The target is a DUF2949 domain-containing protein from Cyanobacteriota, or possibly one domain of it, with the sequence: MAPAKYTRLIRFLQEDLAISPASIAVAERVGDNKQRQRDRDPNSLPMVLWQYGLVTLEQLDKIFDWLSEAY

The starting binder is an antibody Fv: VH: QVQLVQSGAEVKKPGSSVKVSCKASGYTFNSRAASWVRQAPGQGLEWIGGIITYNDNPNYNAKFQGRVTITVDKSTTTAYMELSSLRSEDTAVYFCARYYRSRGEPGSWVWGQGTTVTVSS VL: DIQMTQSPSSLSASVGDRVTITCKASQSISSQLAWYQQKPGKAPKFLIYAASNRASGVPDRFSGSGSGTDFTLTISSLQPEDFATYFCQQLYGAVFTFGQGTKLEIK

The predicted pose of the binder on its target:
């Protein structure tokens, strides 16, 4: 994913979904174990958030809507 | 109106496998999650596992890990649950449930009618 | 896995009674809890989402409350059609679990 799209994703999580910066930081730290390739996959952050109970299924669905609309 | 139709009842022998299908029908169906739940006779609901269909990410109840596989065929809007190494205590009604959310509305879970699986020698 | 414990396992009540069913999680699940009603031979019916919100078509006599570990389903004035078994389900993270159920019998 492009760095600019990743920045817009973080903004969407915080501003539109009211997901705390602390929750995002937890999910980013967990994803760092997979950063051997330093891949900023937009799909991995939402899945980590969900797997750690930091987003609801409805919030996750809204994130996927956002990701598919950002062409 | 979304409807879920599950495959028909099955009678199986111990040690065999069963694969239950759950087909979504109706108008535009946008499901990002499917869940499988079973209920043994006279017992409560037991979550088997589910799948996030955006990236085909399944998650399973630890009790079933290694014996269950959950998949989705997006082209047919059908979810599947396969349970292997069947034993008599696997006799139950197996339900699928799928997460449905329309445009700006709250999400909800839509349930299939259930599939009876009987495991007997 | 997060354990969900319901109380009571069963109860009997009369039409018009206020009924309370509780569900306790083994760890905080925030408000990520659903309630279901199940009648014999039927699939579960979705009642409450996010601990306190009624699903579409659910009568006002059903209400949910709680967050963290302790949750309550209340039926404010029991009706004959409310005879059923009630389940809570946690939806925290990727692994869901149900409470063992509460069978509500109408005297």
């Amino acid at each position: 994913m492009a760095p600019a799209k990743y920045t817009r994703l973080i903004r969407f999580l915080q501003e539109d979904l009211a997901i705390s910066p602390a929750s995002i930081a937890v999910a980013e730290r967990v994803g760092d174990n997979k950063q051997r390739q330093r891949d900023r996959d937009p799909n991995s952050l939402p899945m980590v958030l969900w797997q750690y109970g930091l987003v609801t299924l409805e919030q996750l669905d809204k994130i996927f809507d956002w990701l598919s609309e950002a062409y | 109106q979304v409807q879920l139709v599950q495959s028909g009842a099955e009678v199986k022998k111990p040690g065999s496998s069963v694969k239950v299908s759950c087909k979504a029908s109706g108008y535009t169906f946008n499901s990002r999650a499917a869940s499988w739940v079973r209920q043994a006779p006279g017992q409560g609901l037991e979550w088997i596992g589910g799948i996030i269909t955006y990236n085909d990410n399944p998650n399973y109840n630890a009790k079933f890990q290694g014996r269950v596989t959950i998949t989705v065929d997006k082209s047919t809007t059908t979810a599947y649950m396969e349970l292997s190494s069947l034993r008599s205590e696997d006799t139950a009604v197996y339900f699928c449930a799928r997460y449905y959310r329309s445009r700006g509305e709250p999400g909800s879970w839509v349930w299939g009618q259930g599939t009876t699986v009987t495991v007997s020698s | 896995d997060i354990q969900m414990t319901q109380s009571p396992s069963s109860l009997s009540a009369s039409v018009g009674d206020r009924v309370t069913i509780t569900c306790k999680a083994s760890q905080s699940i925030s408000s990520q809890l659903a309630w279901y009603q199940q009648k014999p031979g039927k699939a579960p019916k979705f009642l409450i989402y996010a601990a306190s919100n009624r699903a579409s078509g659910v009568p006002d006599r059903f209400s949910g409350s709680g967050s963290g570990t302790d949750f309550t389903l209340t039926i404010s004035s029991l009706q004959p059609e409310d005879f059923a078994t009630y389940f809570c389900q946690q939806l925290y993270g990727a692994v869901f679990t149900f409470g063992q159920g509460t069978k509500l019998e109408i005297k």

The site is largely helical. Met47, Trp50, Leu57, Leu60 and Phe64 offer a hydrophobic surface, Glu58, Asp61, Asp65 and Glu69 an acidic one, and a loop contributes Gly53 and Thr56. Target residues carry no prefix, while binder residues are marked H: (heavy) or L: (light) and numbered sequentially along each chain. Every structure and outcome here is computed, and none has been confirmed by experiment. Each round alters the parent, the best design so far, and is judged against it.

Round 1 makes two replacements, H:Arg32 to His and H:Arg101 to Trp. Both arginines form salt bridges with Asp61 and Asp65; the first also touches Phe64, and the second Glu58. According to the structural model, the pair greatly decreases binding. The variant cannot be placed reliably on the target, so its contacts are unknown. Removing positive charge opposite the aspartates is the likely cause, though the two effects cannot be separated.

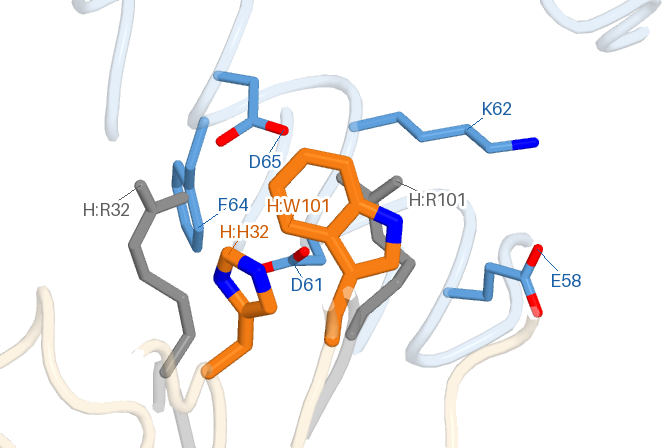
H:Arg32 to His and H:Arg101 to Trp, overlaid on the parent's pose near Asp61 and Asp65, with old side chains gray, new ones orange and target residues blue. The close-ups each come from a single predicted structure, whose polar contacts are dashed; the text goes by what most predictions agree on, which may be fewer bonds.

Round 2 changes L:Ala94, which rests against Trp50, to Lys. Predicted binding remains comparable, and the parent stays. The lysine keeps Trp50, touches Gln51 and hydrogen-bonds to its backbone. However, hydrogen bonds from H:Asn57 to Gln51 and from H:Arg32 to the Asp61 backbone disappear, which may cancel the gain.

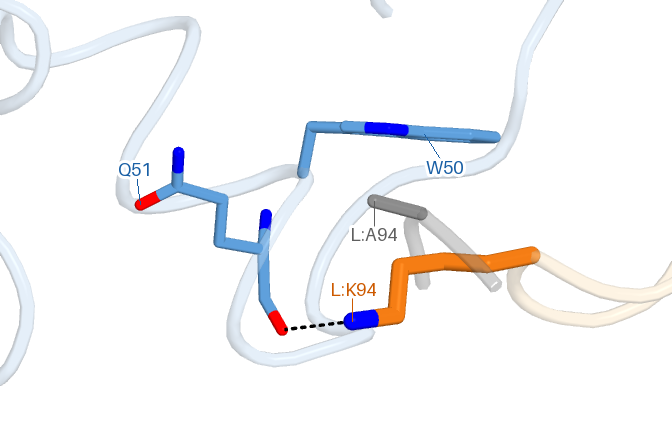
L:Ala94 to Lys, beside Trp50 and Gln51.

Round 3 changes H:Ile52 to Phe. The isoleucine, in CDR-H2, lies among Met47, Trp50, Leu60 and Phe64. The replacement appears to impair modelled binding and is dropped. The ring retains Trp50 and Leu60 and reaches Leu57, but leaves Met47 and Phe64, and the same hydrogen bonds are lost as in round 2. A bulky, rigid ring probably fits this spot less well than an aliphatic chain.

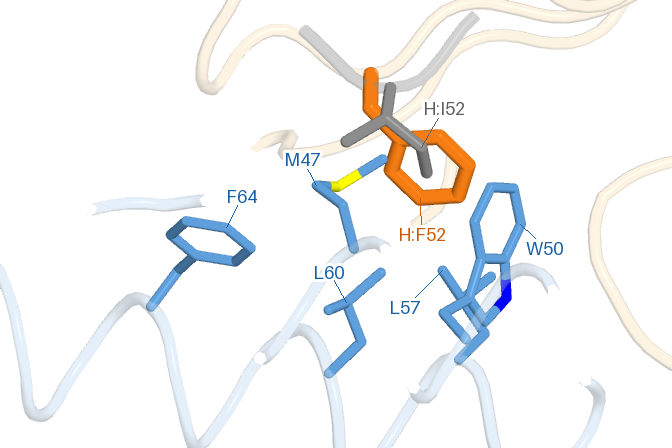
H:Ile52 to Phe, among Met47, Trp50, Leu57, Leu60 and Phe64.

Round 4 combines H:Pro58 to Thr with L:Tyr92 to Phe. The proline has no lasting contact with the target, and the tyrosine lies against Gly53. The model predicts increased binding, and this variant becomes the parent. L:Phe92 still meets Gly53, and H:Thr58 stays off the target. Neighbouring H:Asn59 gains a hydrogen bond to Gln51, while H:Arg32 loses its bond to the Asp61 backbone. A freer heavy-chain backbone or a less polar ring could help, but neither replacement can be credited alone.

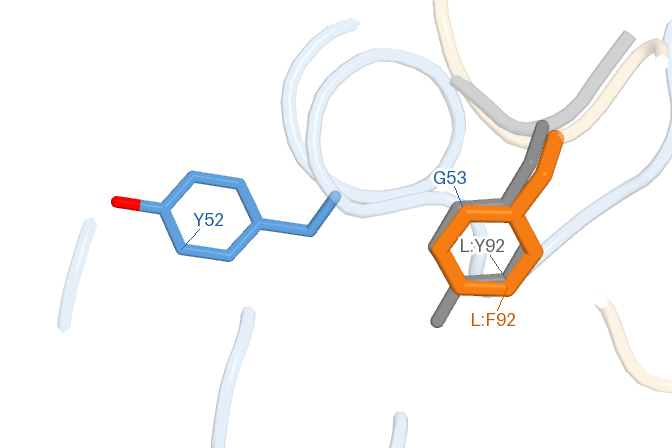
L:Tyr92 to Phe, beside the target's Tyr52 and Gly53.

Round 5 changes L:Val95, a CDR-L3 residue without consistent target contact, to Ile. Predicted binding improves, and the replacement is carried forward. The isoleucine does not engage the target either, while H:Asn59 loses its bond to Gln51 and H:Tyr99 its contact with Glu58. These contacts do not explain the gain.

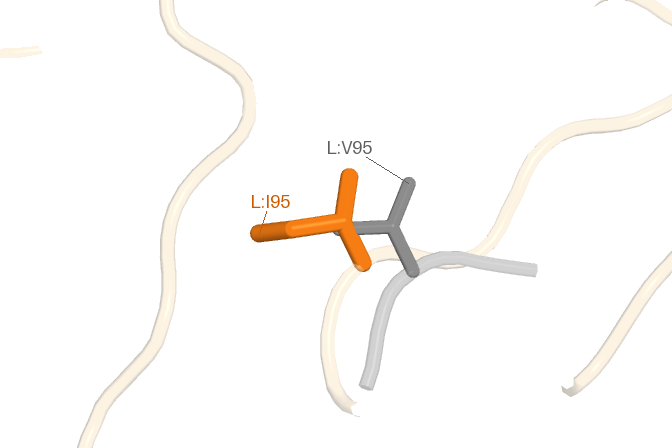
L:Val95 to Ile, with no target residue near enough to show.

Round 6 changes L:Leu91 to Gln, at another CDR-L3 position that makes no sustained contact. The replacement appears to have little effect on computed binding and is not kept. The glutamine also stays clear of the target, which may be why the added polarity is tolerated.

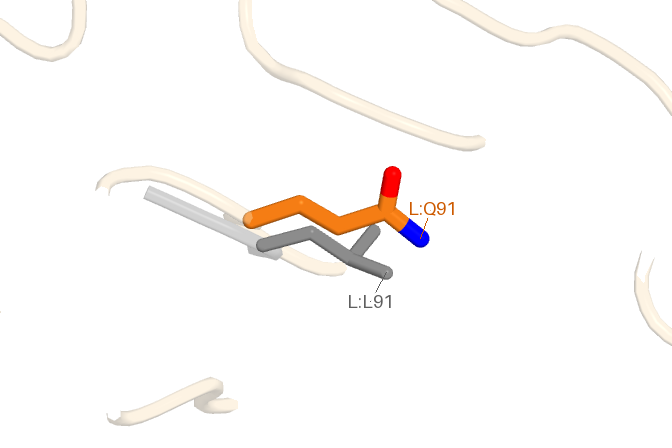
L:Leu91 to Gln, with no target residue within drawing range.

Round 7 pairs H:Arg32 to Gly with H:Arg103 to Ser. In the current parent, H:Arg32 engages Asp61, Phe64 and Asp65, and H:Arg103 forms a salt bridge with Glu69. According to the model, binding decreases sharply, so both arginines remain. No dependable arrangement of the complex emerges. As in round 1, lost charge pairing is a plausible cause, and glycine may also loosen CDR-H1.

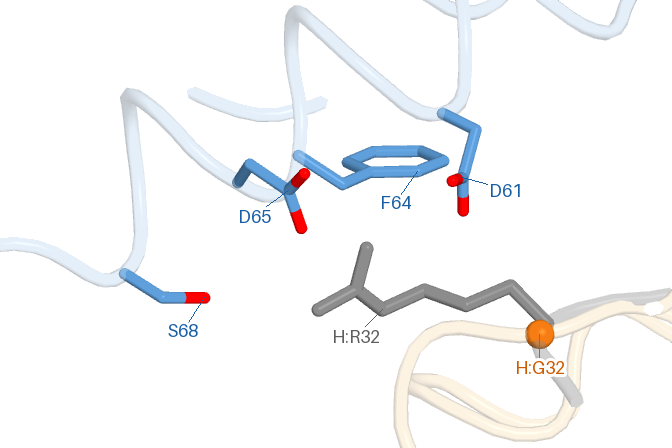
H:Arg32 to Gly, overlaid on the parent's pose near Asp61, Phe64, Asp65 and Ser68.

Round 8 changes L:Gln32, which leans on Thr56 from CDR-L1, to Asn. Predicted binding deteriorates, and the parent stands. Shorter by a methylene group, the asparagine only grazes Thr56. The lost reach seems to outweigh contacts regained elsewhere, by H:Ile52 with Leu60 and H:Asn59 with Gln51.

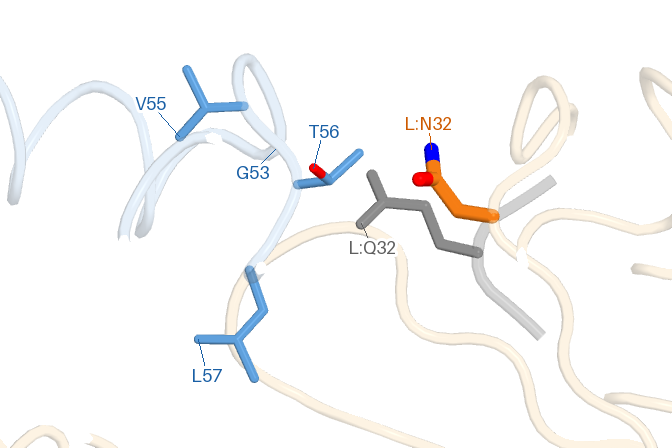
L:Gln32 to Asn, facing Gly53, Val55, Thr56 and Leu57.

Round 9 changes L:Gln32 to Glu, placing a charged side chain of the same length opposite Thr56. This appears to impair modelled binding and is set aside. The Thr56 contact survives and the heavy chain gains some contacts, but L:Phe92 leaves Gly53 and L:Ala94 leaves Gln51. Length alone therefore seems insufficient, and a negative charge may be unwelcome near an already acidic site.

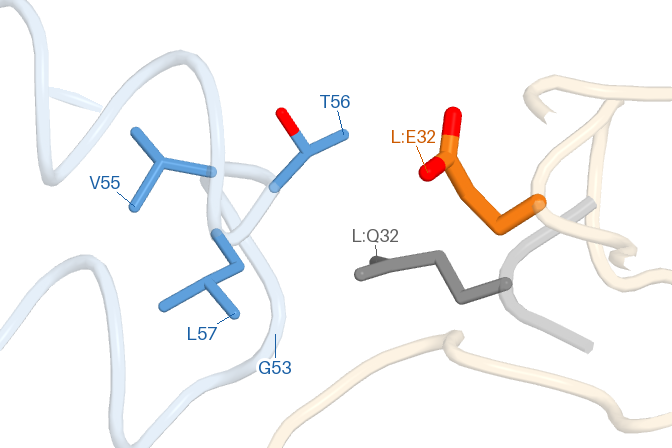
L:Gln32 to Glu, facing Gly53, Val55, Thr56 and Leu57.

Round 10 changes H:Arg32 to Lys. Besides pairing with Asp61 and Asp65, the arginine hydrogen-bonds to the Asp61 backbone and lies against Phe64. The structural model predicts decreased binding, and arginine is retained. Lysine preserves the salt bridges but loses the backbone bond and the Phe64 contact. This suggests that the flat guanidinium group, with its several hydrogen-bond donors, supplies more than charge.

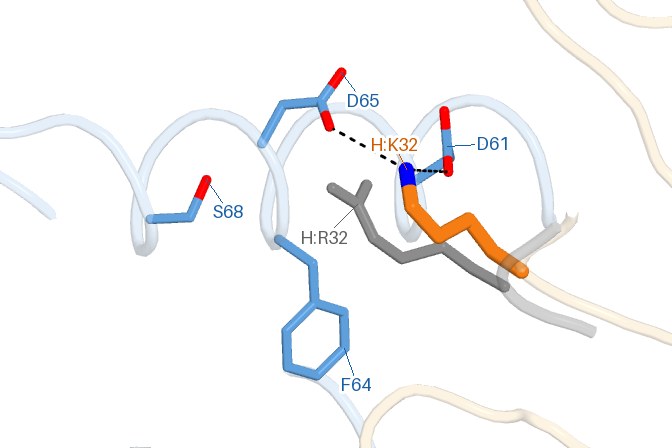
H:Arg32 to Lys, near Asp61, Phe64, Asp65 and Ser68.

Round 11 changes H:Ile52, now touching Met47, Trp50 and Phe64, to Leu. Predicted binding remains comparable, so the parent is unchanged. Leucine keeps Met47 and Trp50 but gives up Phe64, with mixed gains and losses elsewhere. Read alongside round 3, this suggests that the position accepts different branching more readily than aromatic bulk.

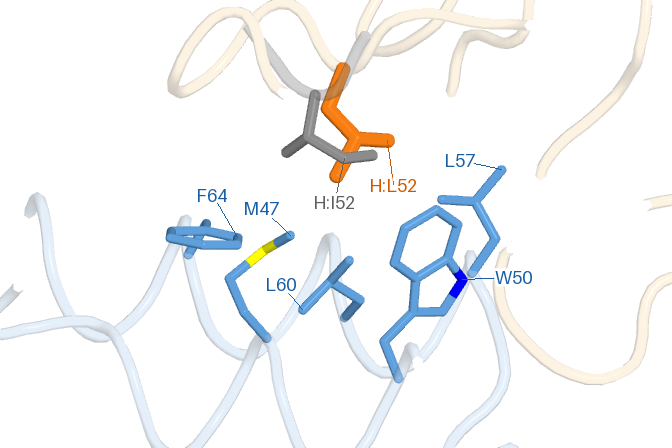
H:Ile52 to Leu, among Met47, Trp50, Leu57, Leu60 and Phe64.

Round 12 joins H:Asn57 to Tyr with L:Phe92 to Ala. The asparagine touches Met47 and hydrogen-bonds to Gln51, and the phenylalanine covers Gly53. The pair appears to impair computed binding severely and is discarded. H:Tyr57 lies against Met47, Trp50 and Gln51 without the hydrogen bond, L:Ala92 falls short of the target, and H:Ile52 loses Phe64. Either the missing polar bond or the uncovered Gly53 could contribute.

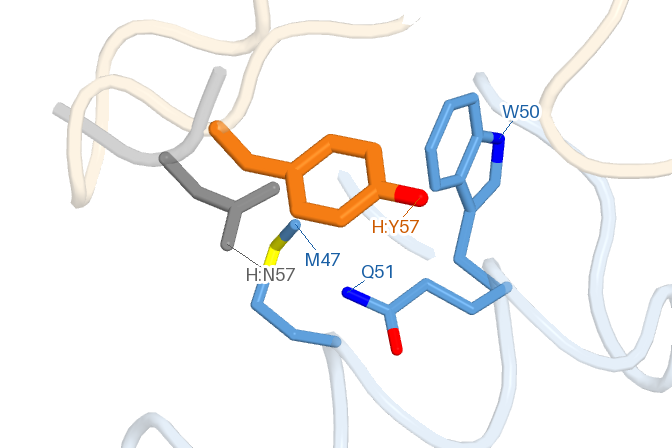
H:Asn57 to Tyr, beside Met47, Trp50 and Gln51.

Round 13 changes H:Ala33 to Gly and H:Arg103 to Pro. The alanine touches Leu57, and the arginine pairs with Glu69. According to the model, binding falls steeply, and neither replacement is kept. The modelled complex is too uncertain to show contacts. The pair removes a methyl group and a charge, and may distort two loops, since glycine frees the backbone and proline restricts it.

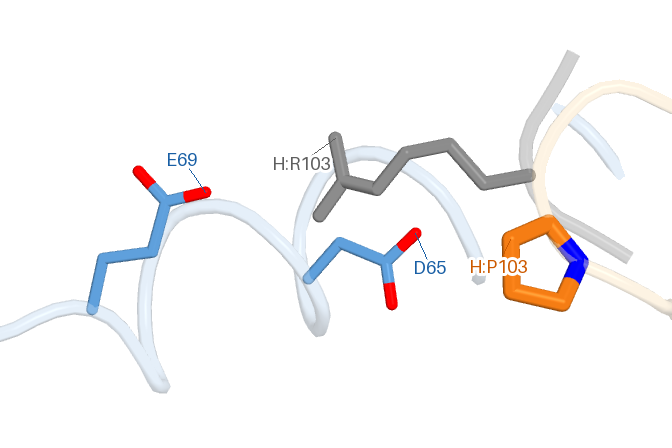
H:Arg103 to Pro, overlaid on the parent's pose near Asp65 and Glu69.

Round 14 changes L:Gly93 to Tyr and L:Ala94 to Met. The glycine just brushes Trp50, Gln51 and Gly53, while the alanine sits against Trp50 and Gln51. Predicted binding deteriorates greatly, and the parent stays. The tyrosine finds no stable contact, and the methionine keeps only Trp50. H:Ile52 also loses Met47 and Phe64, and H:Asn57 its bond to Gln51, so the combined bulk may shift the binder on the site.

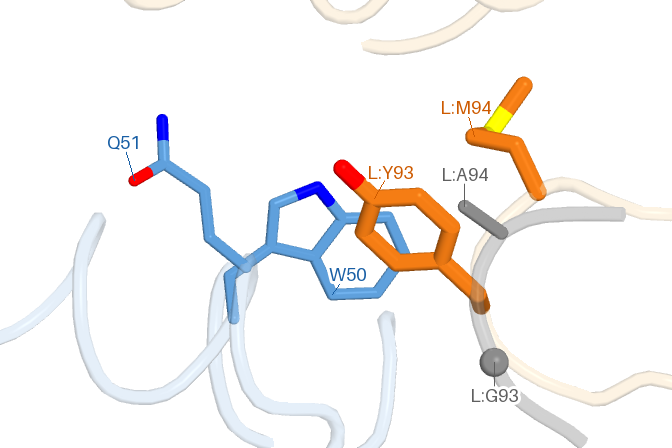
L:Gly93 to Tyr and L:Ala94 to Met near Trp50 and Gln51, with the parent overlaid on the variant's pose.

Round 15 changes H:Ala33, whose methyl group meets Leu57, to Tyr. The replacement appears to improve modelled binding and is adopted. The tyrosine spans Leu57 and Trp50. H:Tyr99 now touches and hydrogen-bonds to Glu58 while leaving Asp61, the L:Gly93 backbone bonds to Trp50, and H:Asn55 loses Met47. The ring probably fills space over the hydrophobic surface that alanine leaves open.

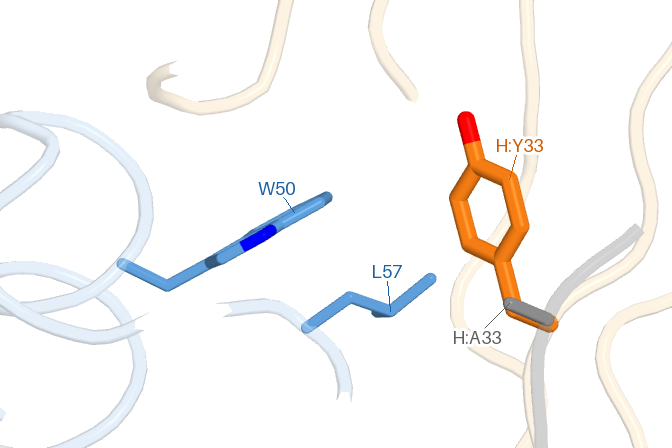
H:Ala33 to Tyr, beside Trp50 and Leu57.

The best design carries H:Ala33 to Tyr, H:Pro58 to Thr, L:Tyr92 to Phe and L:Val95 to Ile. Its interface is modelled with confidence, and it is predicted to bind far better than the starting Fv.

Its sequence is: VH: QVQLVQSGAEVKKPGSSVKVSCKASGYTFNSRYASWVRQAPGQGLEWIGGIITYNDNTNYNAKFQGRVTITVDKSTTTAYMELSSLRSEDTAVYFCARYYRSRGEPGSWVWGQGTTVTVSS VL: DIQMTQSPSSLSASVGDRVTITCKASQSISSQLAWYQQKPGKAPKFLIYAASNRASGVPDRFSGSGSGTDFTLTISSLQPEDFATYFCQQLFGAIFTFGQGTKLEIK

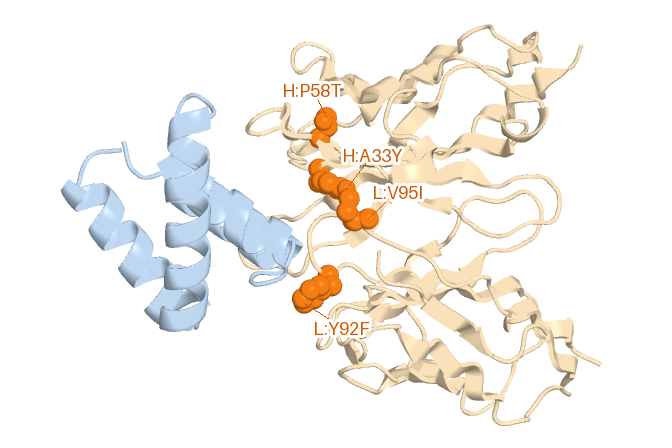
The whole final complex, with the target pale blue, the binder pale orange and side chains that differ from the start as orange spheres.

Against this target, the predictions favor arginines opposite the acidic surface: H:Arg32 and H:Arg101 at Asp61 and Asp65, and H:Arg103 at Glu69. Only H:Arg32 is tested alone, and even lysine falls short there, but every paired replacement that removes one of these arginines fares far worse.

On the hydrophobic surface, they favor tyrosine at H:33 over Trp50 and Leu57, and a medium aliphatic residue, Ile or Leu, at H:52. H:Tyr54, H:Tyr99, H:Trp109 and L:Phe96 add aromatic contacts whose importance is untested. At the target's loop, the preferred design offers a long, neutral glutamine at L:32 for Thr56 and a ring at L:92 for Gly53. Isoleucine at L:95 helps without steady contact.

The predictions argue against removing positive charge from the interface, placing phenylalanine at H:52, and making L:32 shorter or acidic. They also disfavor enlarging L:93 and L:94 together, or combining tyrosine at H:57 with alanine at L:92.